Mutating an antibody Fv against a bacterial DUF2703 protein

The target was a bacterial protein containing a DUF2703 domain. The site lay across two of its strands, the neighbouring loops and parts of its helices, and the binder was an antibody Fv.

Target sequence: MRLEIVWQRLTVGGGTCERCGDTGRSVREAAAELDRQLAPRGIAVRLEEKAVAPFAVAESNRVFLNGRALEDILGAEVLMNGCPSCGELLGAATDCRALRLEGRVYEALPAEFIVRAGLAEAERILAGR

Starting design: VH: EVQLVESGGGLVQPGGSLRLSCAASGFTLSSDVMSWVRQAPGKGLEWVSVIDSIGSTPYADSVKGRFTISRHNSKNTLYLQMNSLRAEDTAVYYCARGDVWFEVWGQGTTVTVSS VL: DIVMTQSPSFLSASVGDRVTITCRASQGIGKLLAWYQQKPGKAPKLLIYAASKLQSGVPSRFSGSGSGTEFTLTISSLQPEDFATYYCQQMEVSRPPTFGQGTKLEIK

Computed backbone of the complex, before any changes:
């Protein structure tokens, strides 16, 4: 059994904007924590980081767990707001994804929400056995 | 080491078809941004198409509807299917890795469209 | 499309000279500008990215500058191996990448 975490983010020259990079740090931290908690339960955790080209910037900074979007697992609202760090990187005014969860807007996802989503997906996997 | 090797070029008549291949090594092609870029004899460089890691595939207007970019993940290979070829498609075709600028290039494969 | 215009189209210089090639964009592109070197029969090679950043393995005599619409590639002391054609290239988010027409550098 596997928990496959996919983080896709805008890349320019192999790097990403600061806002996306903050989520990437959270994703890596969350993957390590999920692996620690889920390996004893027979669930292998894998992280894949995918490059999104500038023309698909609206798809940047998405996280999927076993193909399910993180916002769907958590019941978060997706919105687009001004993204100065991606705008600087791309040379044009740019909006980026943010998530509204529990009354707050998060431009970079905290690791705790990714862990929460991963544990919810793990329980769904185990229940289907 | 990162390498890209194109193949499949040749002589083809107008209206014909050809499929180019680009074998990638030293990285996972499906997690990256890959492009085809061409250069007509004695001319400059022209971007043709790109495929990103989420499957988005924009094309240059000059080839839209005739060319299809694709990849085979387990073979780590990029493809360009070229249909309804025209004389102006005659060029060296390069595959290249890069999101905005092209940091890794193959050696190129030559396509000649002539009666 | 964003038109990239290079100047000059042809340049002849001696070993040791300082060489400057310019590239103008028809619209502002921030710093999303790269420079490539291409020798006859070879693929292009990335020299400069993000207008001014030197690609790994490229000699320090190459430098880039500019932002917005005006960009410059400089070779501080020309070497015999620098005989090549040089291209600038942009990519703006909503438009296809475009290349300049090239500058052919000939060594006297």
């Amino acid at each position: 059994m596997r928990l496959e975490i996919v983080w896709q983010r805008l890349t320019v020259g192999g790097g990403t904007c600061e806002r996306c990079g903050d989520t990437g740090r959270s994703v890596r931290e969350a993957a390590a924590e999920l692996d620690r908690q889920l390996a004893p339960r027979g669930i292998a955790v894998r992280l894949e980081e995918k490059a999104v080209a500038p023309f698909a910037v609206a798809e940047s900074n998405r996280v999927f767990l076993n193909g399910r979007a993180l916002e769907d697992i958590l019941g978060a609202e997706v919105l687009m707001n001004g993204c100065p760090s991606c705008g600087e990187l791309l040379g044009a005014a740019t909006d980026c994804r943010a998530l509204r969860l529990e009354g707050r807007v998060y431009e970079a996802l905290p690791a705790e929400f990714i862990v929460r989503a991963g544990l919810a997906e793990a329980e769904r996997i185990l229940a289907g056995r | 080491e990162v390498q890209l090797v194109e193949s499949g070029g040749g002589l083809v008549q107008p209206g014909g078809s050809l499929r180019l291949s680009c074998a990638a090594s030293g990285f996972t092609l499906s997690s990256d941004v890959m492009s085809w870029v061409r250069q007509a004899p004695g001319k400059g460089l022209e971007w043709v198409s790109v495929i990103d890691s989420i499957g988005s595939t924009p094309y240059a207007d000059s080839v839209k509807g005739r060319f299809t970019i694709s990849r085979h993940n387990s073979k780590n290979t990029l493809y360009l299917q070229m249909n309804s070829l025209r004389a102006e498609d005659t060029a060296v075709y390069y595959c290249a890795r890069g999101d905005v600028w092209f940091e890794v290039w193959g050696q190129g494969t030559t396509v000649t469209v002539s009666s | 499309d964003i038109v990239m215009t290079q100047s000059p189209s042809f340049l002849s210089a001696s070993v040791g000279d300082r060489v400057t090639i310019t590239c103008r964009a028809s619209q502002g592109i921030g710093k999303l500008l790269a420079w490539y070197q291409q020798k006859p029969g070879k693929a292009p090679k990335l020299l400069i990215y993000a207008a001014s950043k030197l690609q790994s393995g490229v000699p320090s005599r190459f430098s880039g500058s500019g932002s917005g619409t005006e960009f410059t590639l400089t070779i501080s002391s020309l070497q015999p191996e620098d005989f090549a054609t040089y291209y600038c290239q942009q990519m703006e988010v909503s438009r296809p990448p475009t290349f300049g027409q090239g500058t052919k550098l000939e060594i006297k």

Residues are numbered sequentially along each chain, without an antibody numbering scheme. All structures and outcomes came from computation, and none was measured in an experiment.

1. Heavy-chain S56F replaced a CDR-H2 serine that lay against target F55. The variant ranked better and became the running best. The new ring reached both F55 and A56 of the target, probably covering more nonpolar surface than serine could. Nearby, heavy-chain D52 left F55 and settled against target A53, hydrogen bonding to its backbone.

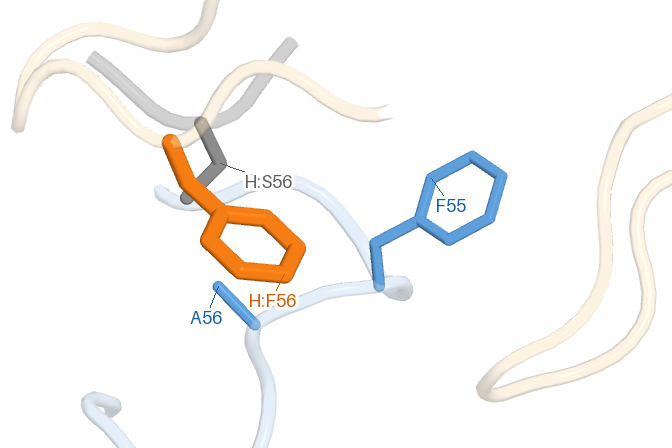
Heavy-chain S56F beside target F55 and A56, with the old side chain in gray, the new one in orange and target residues in blue. Here and below, any dashes link polar atoms that lie close in one sampled model; some don't hold up in repeat predictions, and the text doesn't count them.

2. Heavy-chain D99G removed a CDR-H3 side chain that touched target T11 and V12 and hydrogen bonded to T11 and the backbone of G13 and G14. The modelled interface deteriorated sharply, and no reliable pose emerged. A carboxylate can gather several hydrogen bonds from such a glycine-rich loop, and their loss was the likely cause.

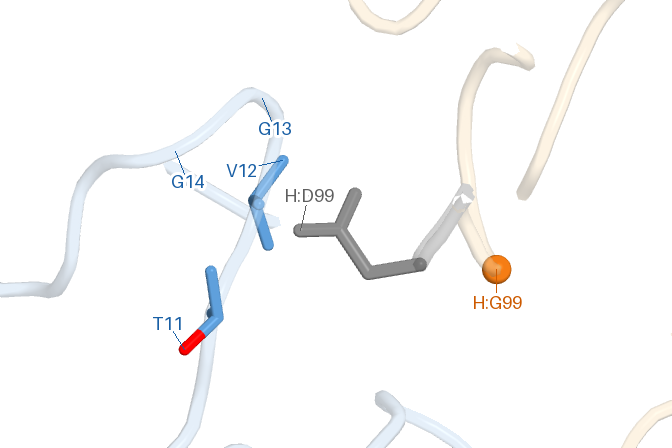
Heavy-chain D99G with target T11, V12, G13 and G14.

3. Light-chain V93F enlarged a CDR-L3 residue that rested on target L90. It ranked worse than the running best. Its placement was too uncertain to assign contacts, but the ring may have been too large for a space that suited valine.

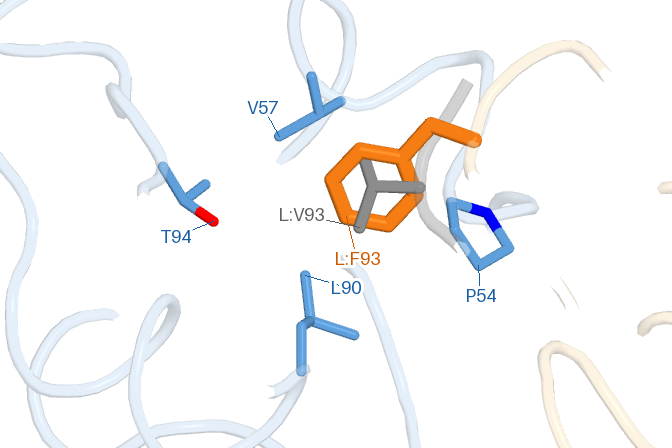
Light-chain V93F near target P54, V57 and L90.

4. Heavy-chain D52S/light-chain R95Y changed the CDR-H2 aspartate that bonded to the backbone of target A53, along with a CDR-L3 arginine that only grazed target F55. Predicted affinity was much lower, and the complex could not be modelled with confidence. Serine may have been too short to keep the backbone bond, though the tyrosine could also have contributed.

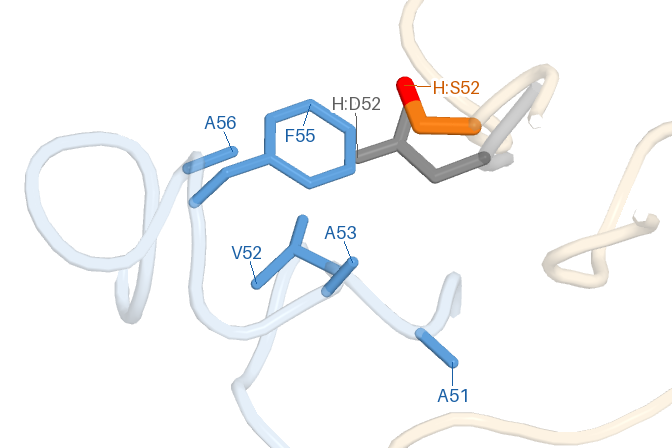
Heavy-chain D52S beside the target stretch around A53 and F55.

5. Heavy-chain D52L changed that aspartate alone, putting a hydrocarbon of similar shape where the carboxylate had met target A53. The mutation was predicted to be deleterious and left the pose unresolved. Leucine's side chain cannot hydrogen bond, which suggested that filling this space was not enough.

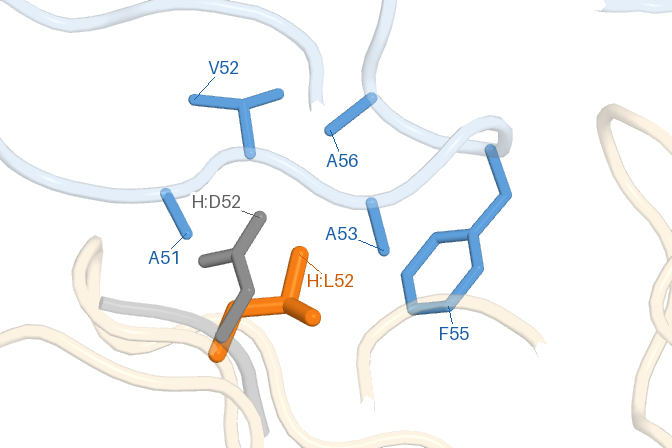
Heavy-chain D52L with target V52, A53 and F55.

6. Heavy-chain D52S/light-chain S94L again shortened the partner of target A53, this time also replacing a CDR-L3 serine at the fringe of target P54 and F55. This pair ranked far worse, with no dependable pose. Suspicion fell on D52S, which both double mutants shared, but it was never tested alone.

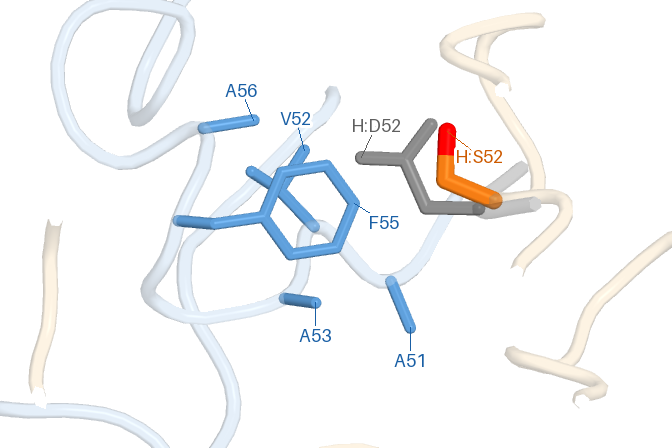
Heavy-chain D52S shown against target A51, A53 and F55.

7. Heavy-chain S31E/V100I altered a CDR-H1 serine that hydrogen bonded to target E48 and a CDR-H3 valine that sat against target V12 and P54. The modelled interface deteriorated greatly, and the new contacts could not be read. Glutamate might have been repelled by E48, or isoleucine might have crowded the valine's niche; the two effects could not be separated.

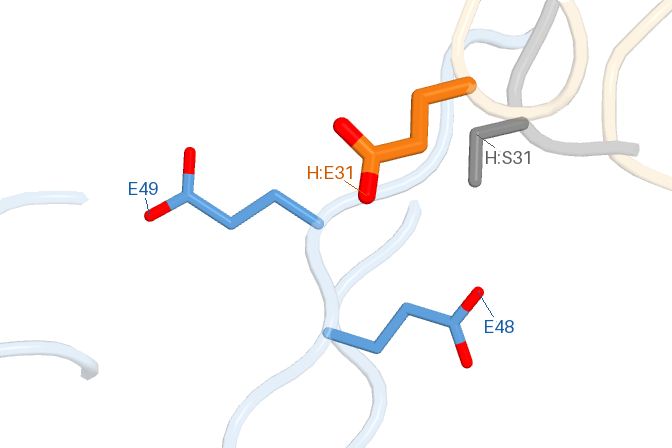
Heavy-chain S31E near target E48 and E49.

8. Heavy-chain S53W/D99V changed two hydrogen-bonding positions. S53 in CDR-H2 had touched target K50 and A51 and bonded to the A51 backbone, while D99 had held the target's T11 to G14 loop. The combination was predicted to be strongly deleterious and gave no trustworthy pose. Valine could not supply the aspartate's bonds, and tryptophan may have been too bulky so close to the target strand.

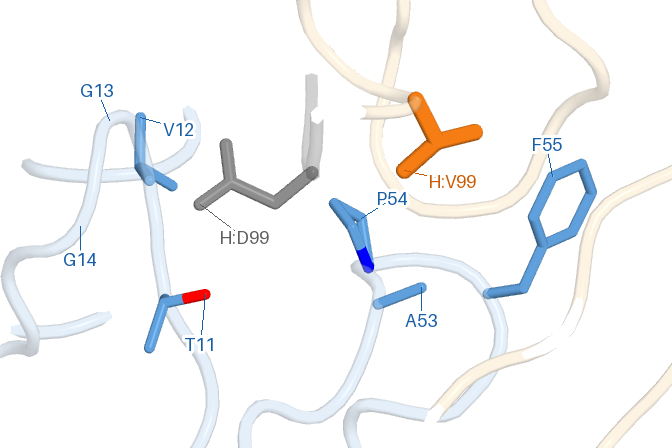
Heavy-chain D99V, laid onto the earlier design's pose, with target T11 to G14 and P54.

9. Heavy-chain D52Q/F56W enlarged two CDR-H2 residues, the aspartate at target A53 and the phenylalanine over target F55 and A56. Predicted affinity was lower, and the binding geometry remained uncertain. Glutamine can hydrogen bond, but its extra length and lack of charge may have spoiled the fit. The tryptophan's own effect stayed unknown.

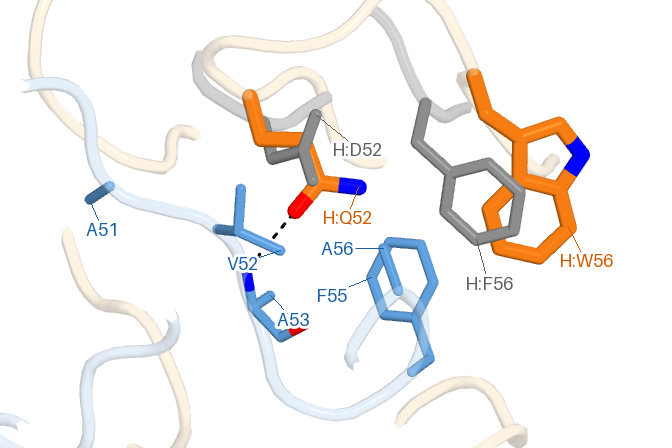
Heavy-chain D52Q/F56W beside target A53, F55 and A56.

10. Heavy-chain D52Y/P58V put a ring in place of the aspartate at target A53 and replaced a CDR-H2 proline that leaned on target F55. The variant ranked far below the running best and could not be placed reliably. Losing the carboxylate was again a plausible cause, although removing proline could also have loosened the loop.

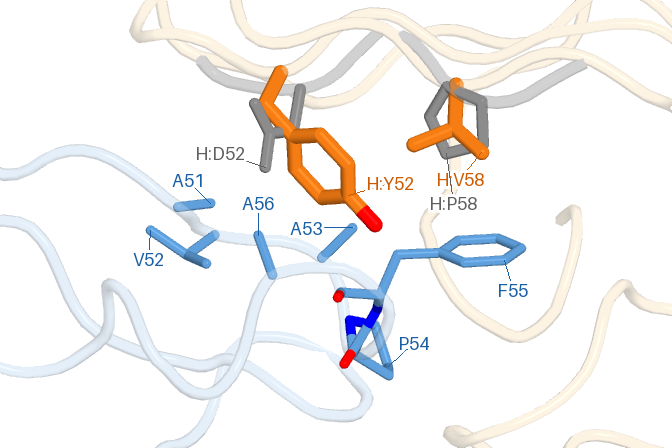
Heavy-chain D52Y/P58V, laid onto the earlier design's pose, with target A53, P54 and F55.

11. Heavy-chain D99Q offered a longer, neutral polar side chain where aspartate had bonded to target T11, G13 and G14. It ranked worse, again without a settled pose. Together with the glycine and valine variants, this suggested that the loop needed aspartate's short reach or its charge, beyond simple polarity.

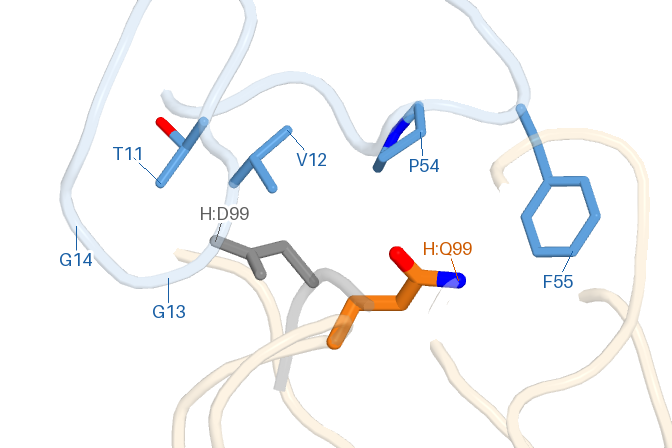
Heavy-chain D99Q beside target T11, V12, G13 and G14.

12. Heavy-chain S31N swapped the CDR-H1 serine that bonded to target E48 for a neutral amide. The modelled interface improved, and the mutation joined S56F in the running best. The E48 bond was gone, and N31 made a backbone-to-backbone hydrogen bond with target A51. Since serine had made that same bond in the starting design, the contacts did not clearly explain the gain.

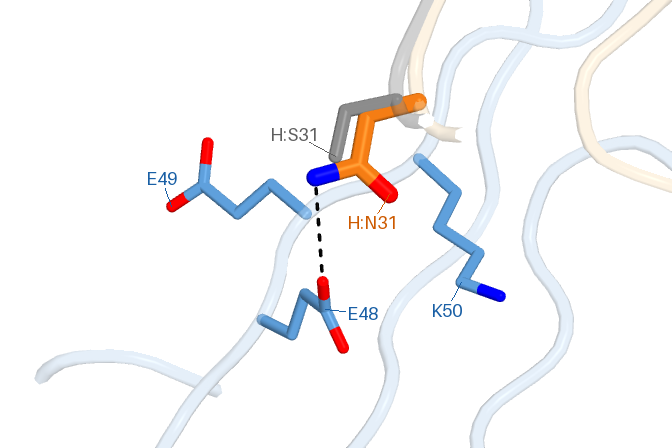
Heavy-chain S31N with target E48, E49 and K50.

13. Heavy-chain S53G/T57I changed two CDR-H2 residues. S53 had touched target K50 and bonded to the A51 backbone through both its side chain and its main chain, whereas T57 had no persistent target contact. Predicted affinity was much higher, and both mutations were carried forward. G53 kept the main-chain bond, I57 still made no lasting contact, and heavy-chain N31 gained a hydrogen bond to target K50. Glycine may have made room for that bond, or isoleucine may have steadied the loop, but neither was tested alone.

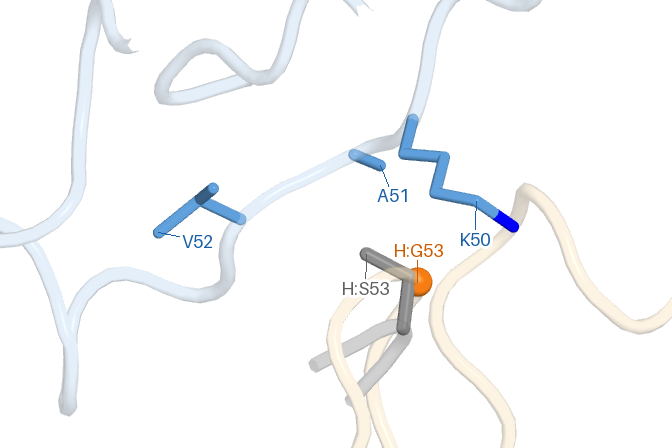
Heavy-chain S53G beside target K50, A51 and V52.

14. Heavy-chain V100Y introduced a large aromatic residue where the CDR-H3 valine met target V12 and P54. It ranked far worse. Tyrosine kept both contacts and reached target L10 and L90 as well, but its neighbours shifted: heavy-chain W101 lost target G13, and light-chain M91 moved from target F55 to P54. The ring probably disturbed the surrounding fit more than its added contacts could repay.

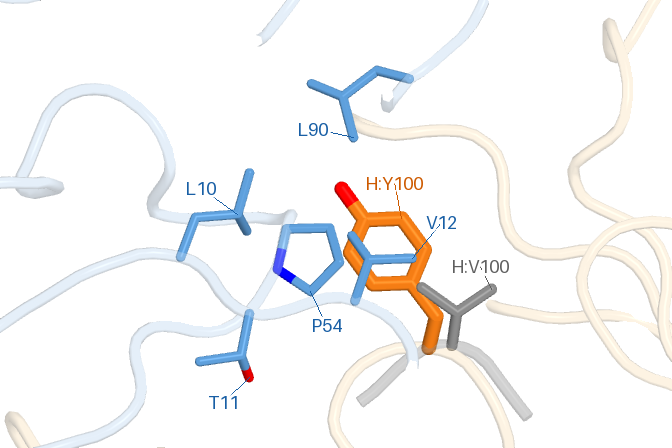
Heavy-chain V100Y among target L10, V12, P54 and L90.

15. Light-chain L32K placed a charge in CDR-L1, where leucine had nestled against target L90. The change was predicted to be deleterious. Lysine only brushed target L89, L90 and G91, and light-chain M91 lost target F55, although heavy-chain D99 gained a bond to the target V12 backbone. The likely cost was trading a hydrophobic contact for a charged group with no partner.

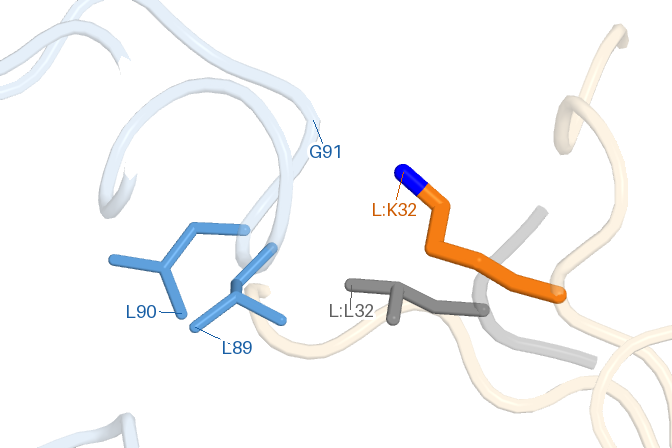
Light-chain L32K near target L89, L90 and G91.

16. Heavy-chain I54Y/light-chain P97D replaced a CDR-H2 isoleucine that touched target Q8, V52 and E59, and a CDR-L3 proline with no regular target contact. The modelled interface deteriorated substantially. Tyrosine lost V52 but hydrogen bonded to E59, and heavy-chain S30 and N31 gained bonds to target K50 and E48, respectively. Light-chain D97 stayed clear of the target. The extra bonds apparently could not offset the lost isoleucine fit, a destabilised CDR-L3, or both.

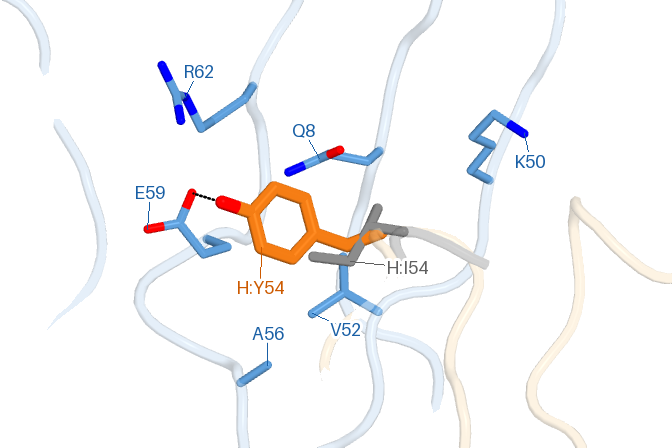
Heavy-chain I54Y with target Q8, V52 and E59.

The best design overall was variant 13, carrying heavy-chain S31N/S53G/S56F/T57I and an unchanged light chain. It ranked far better than the start, and its predicted interface was of moderate confidence.

Final design: VH: EVQLVESGGGLVQPGGSLRLSCAASGFTLSNDVMSWVRQAPGKGLEWVSVIDGIGFIPYADSVKGRFTISRHNSKNTLYLQMNSLRAEDTAVYYCARGDVWFEVWGQGTTVTVSS VL: DIVMTQSPSFLSASVGDRVTITCRASQGIGKLLAWYQQKPGKAPKLLIYAASKLQSGVPSRFSGSGSGTEFTLTISSLQPEDFATYYCQQMEVSRPPTFGQGTKLEIK

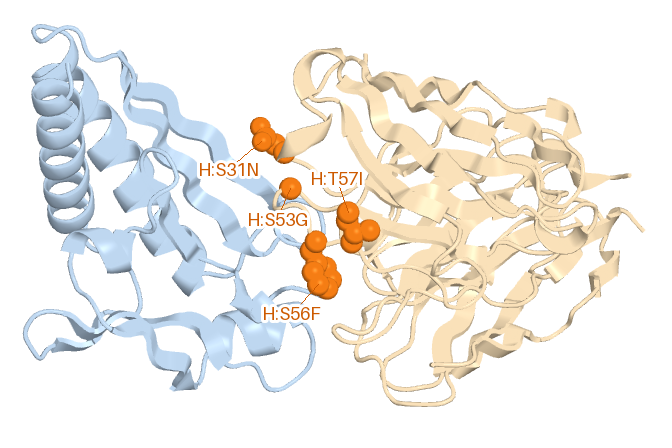
The final complex, with the target in pale blue, the binder in pale orange and the side chains that differ from the start as orange spheres.

The predictions favored a binder that met the target's exposed backbone with two short carboxylates: heavy-chain D99 at the target's T11 to G14 loop and heavy-chain D52 at target A53. Every variant that replaced either ranked worse. Along target K50 and A51, they favored a neutral amide at heavy-chain 31 and glycine at heavy-chain 53, the latter tested only together with isoleucine at 57.

Over target F55 and A56, the models preferred phenylalanine to serine at heavy-chain 56, with heavy-chain V50 and P58 also touching F55. Elsewhere they favored keeping modest aliphatic side chains: heavy-chain I54 at target V52, heavy-chain V100 between target V12 and P54, and light-chain L32 and V93 at target L90. The changes to avoid were aromatic rings at heavy-chain 100 or light-chain 93, lysine at light-chain 32 and, less certainly, glutamate beside target E48. Added contacts did not reliably raise predicted affinity when they came at the expense of an existing fit.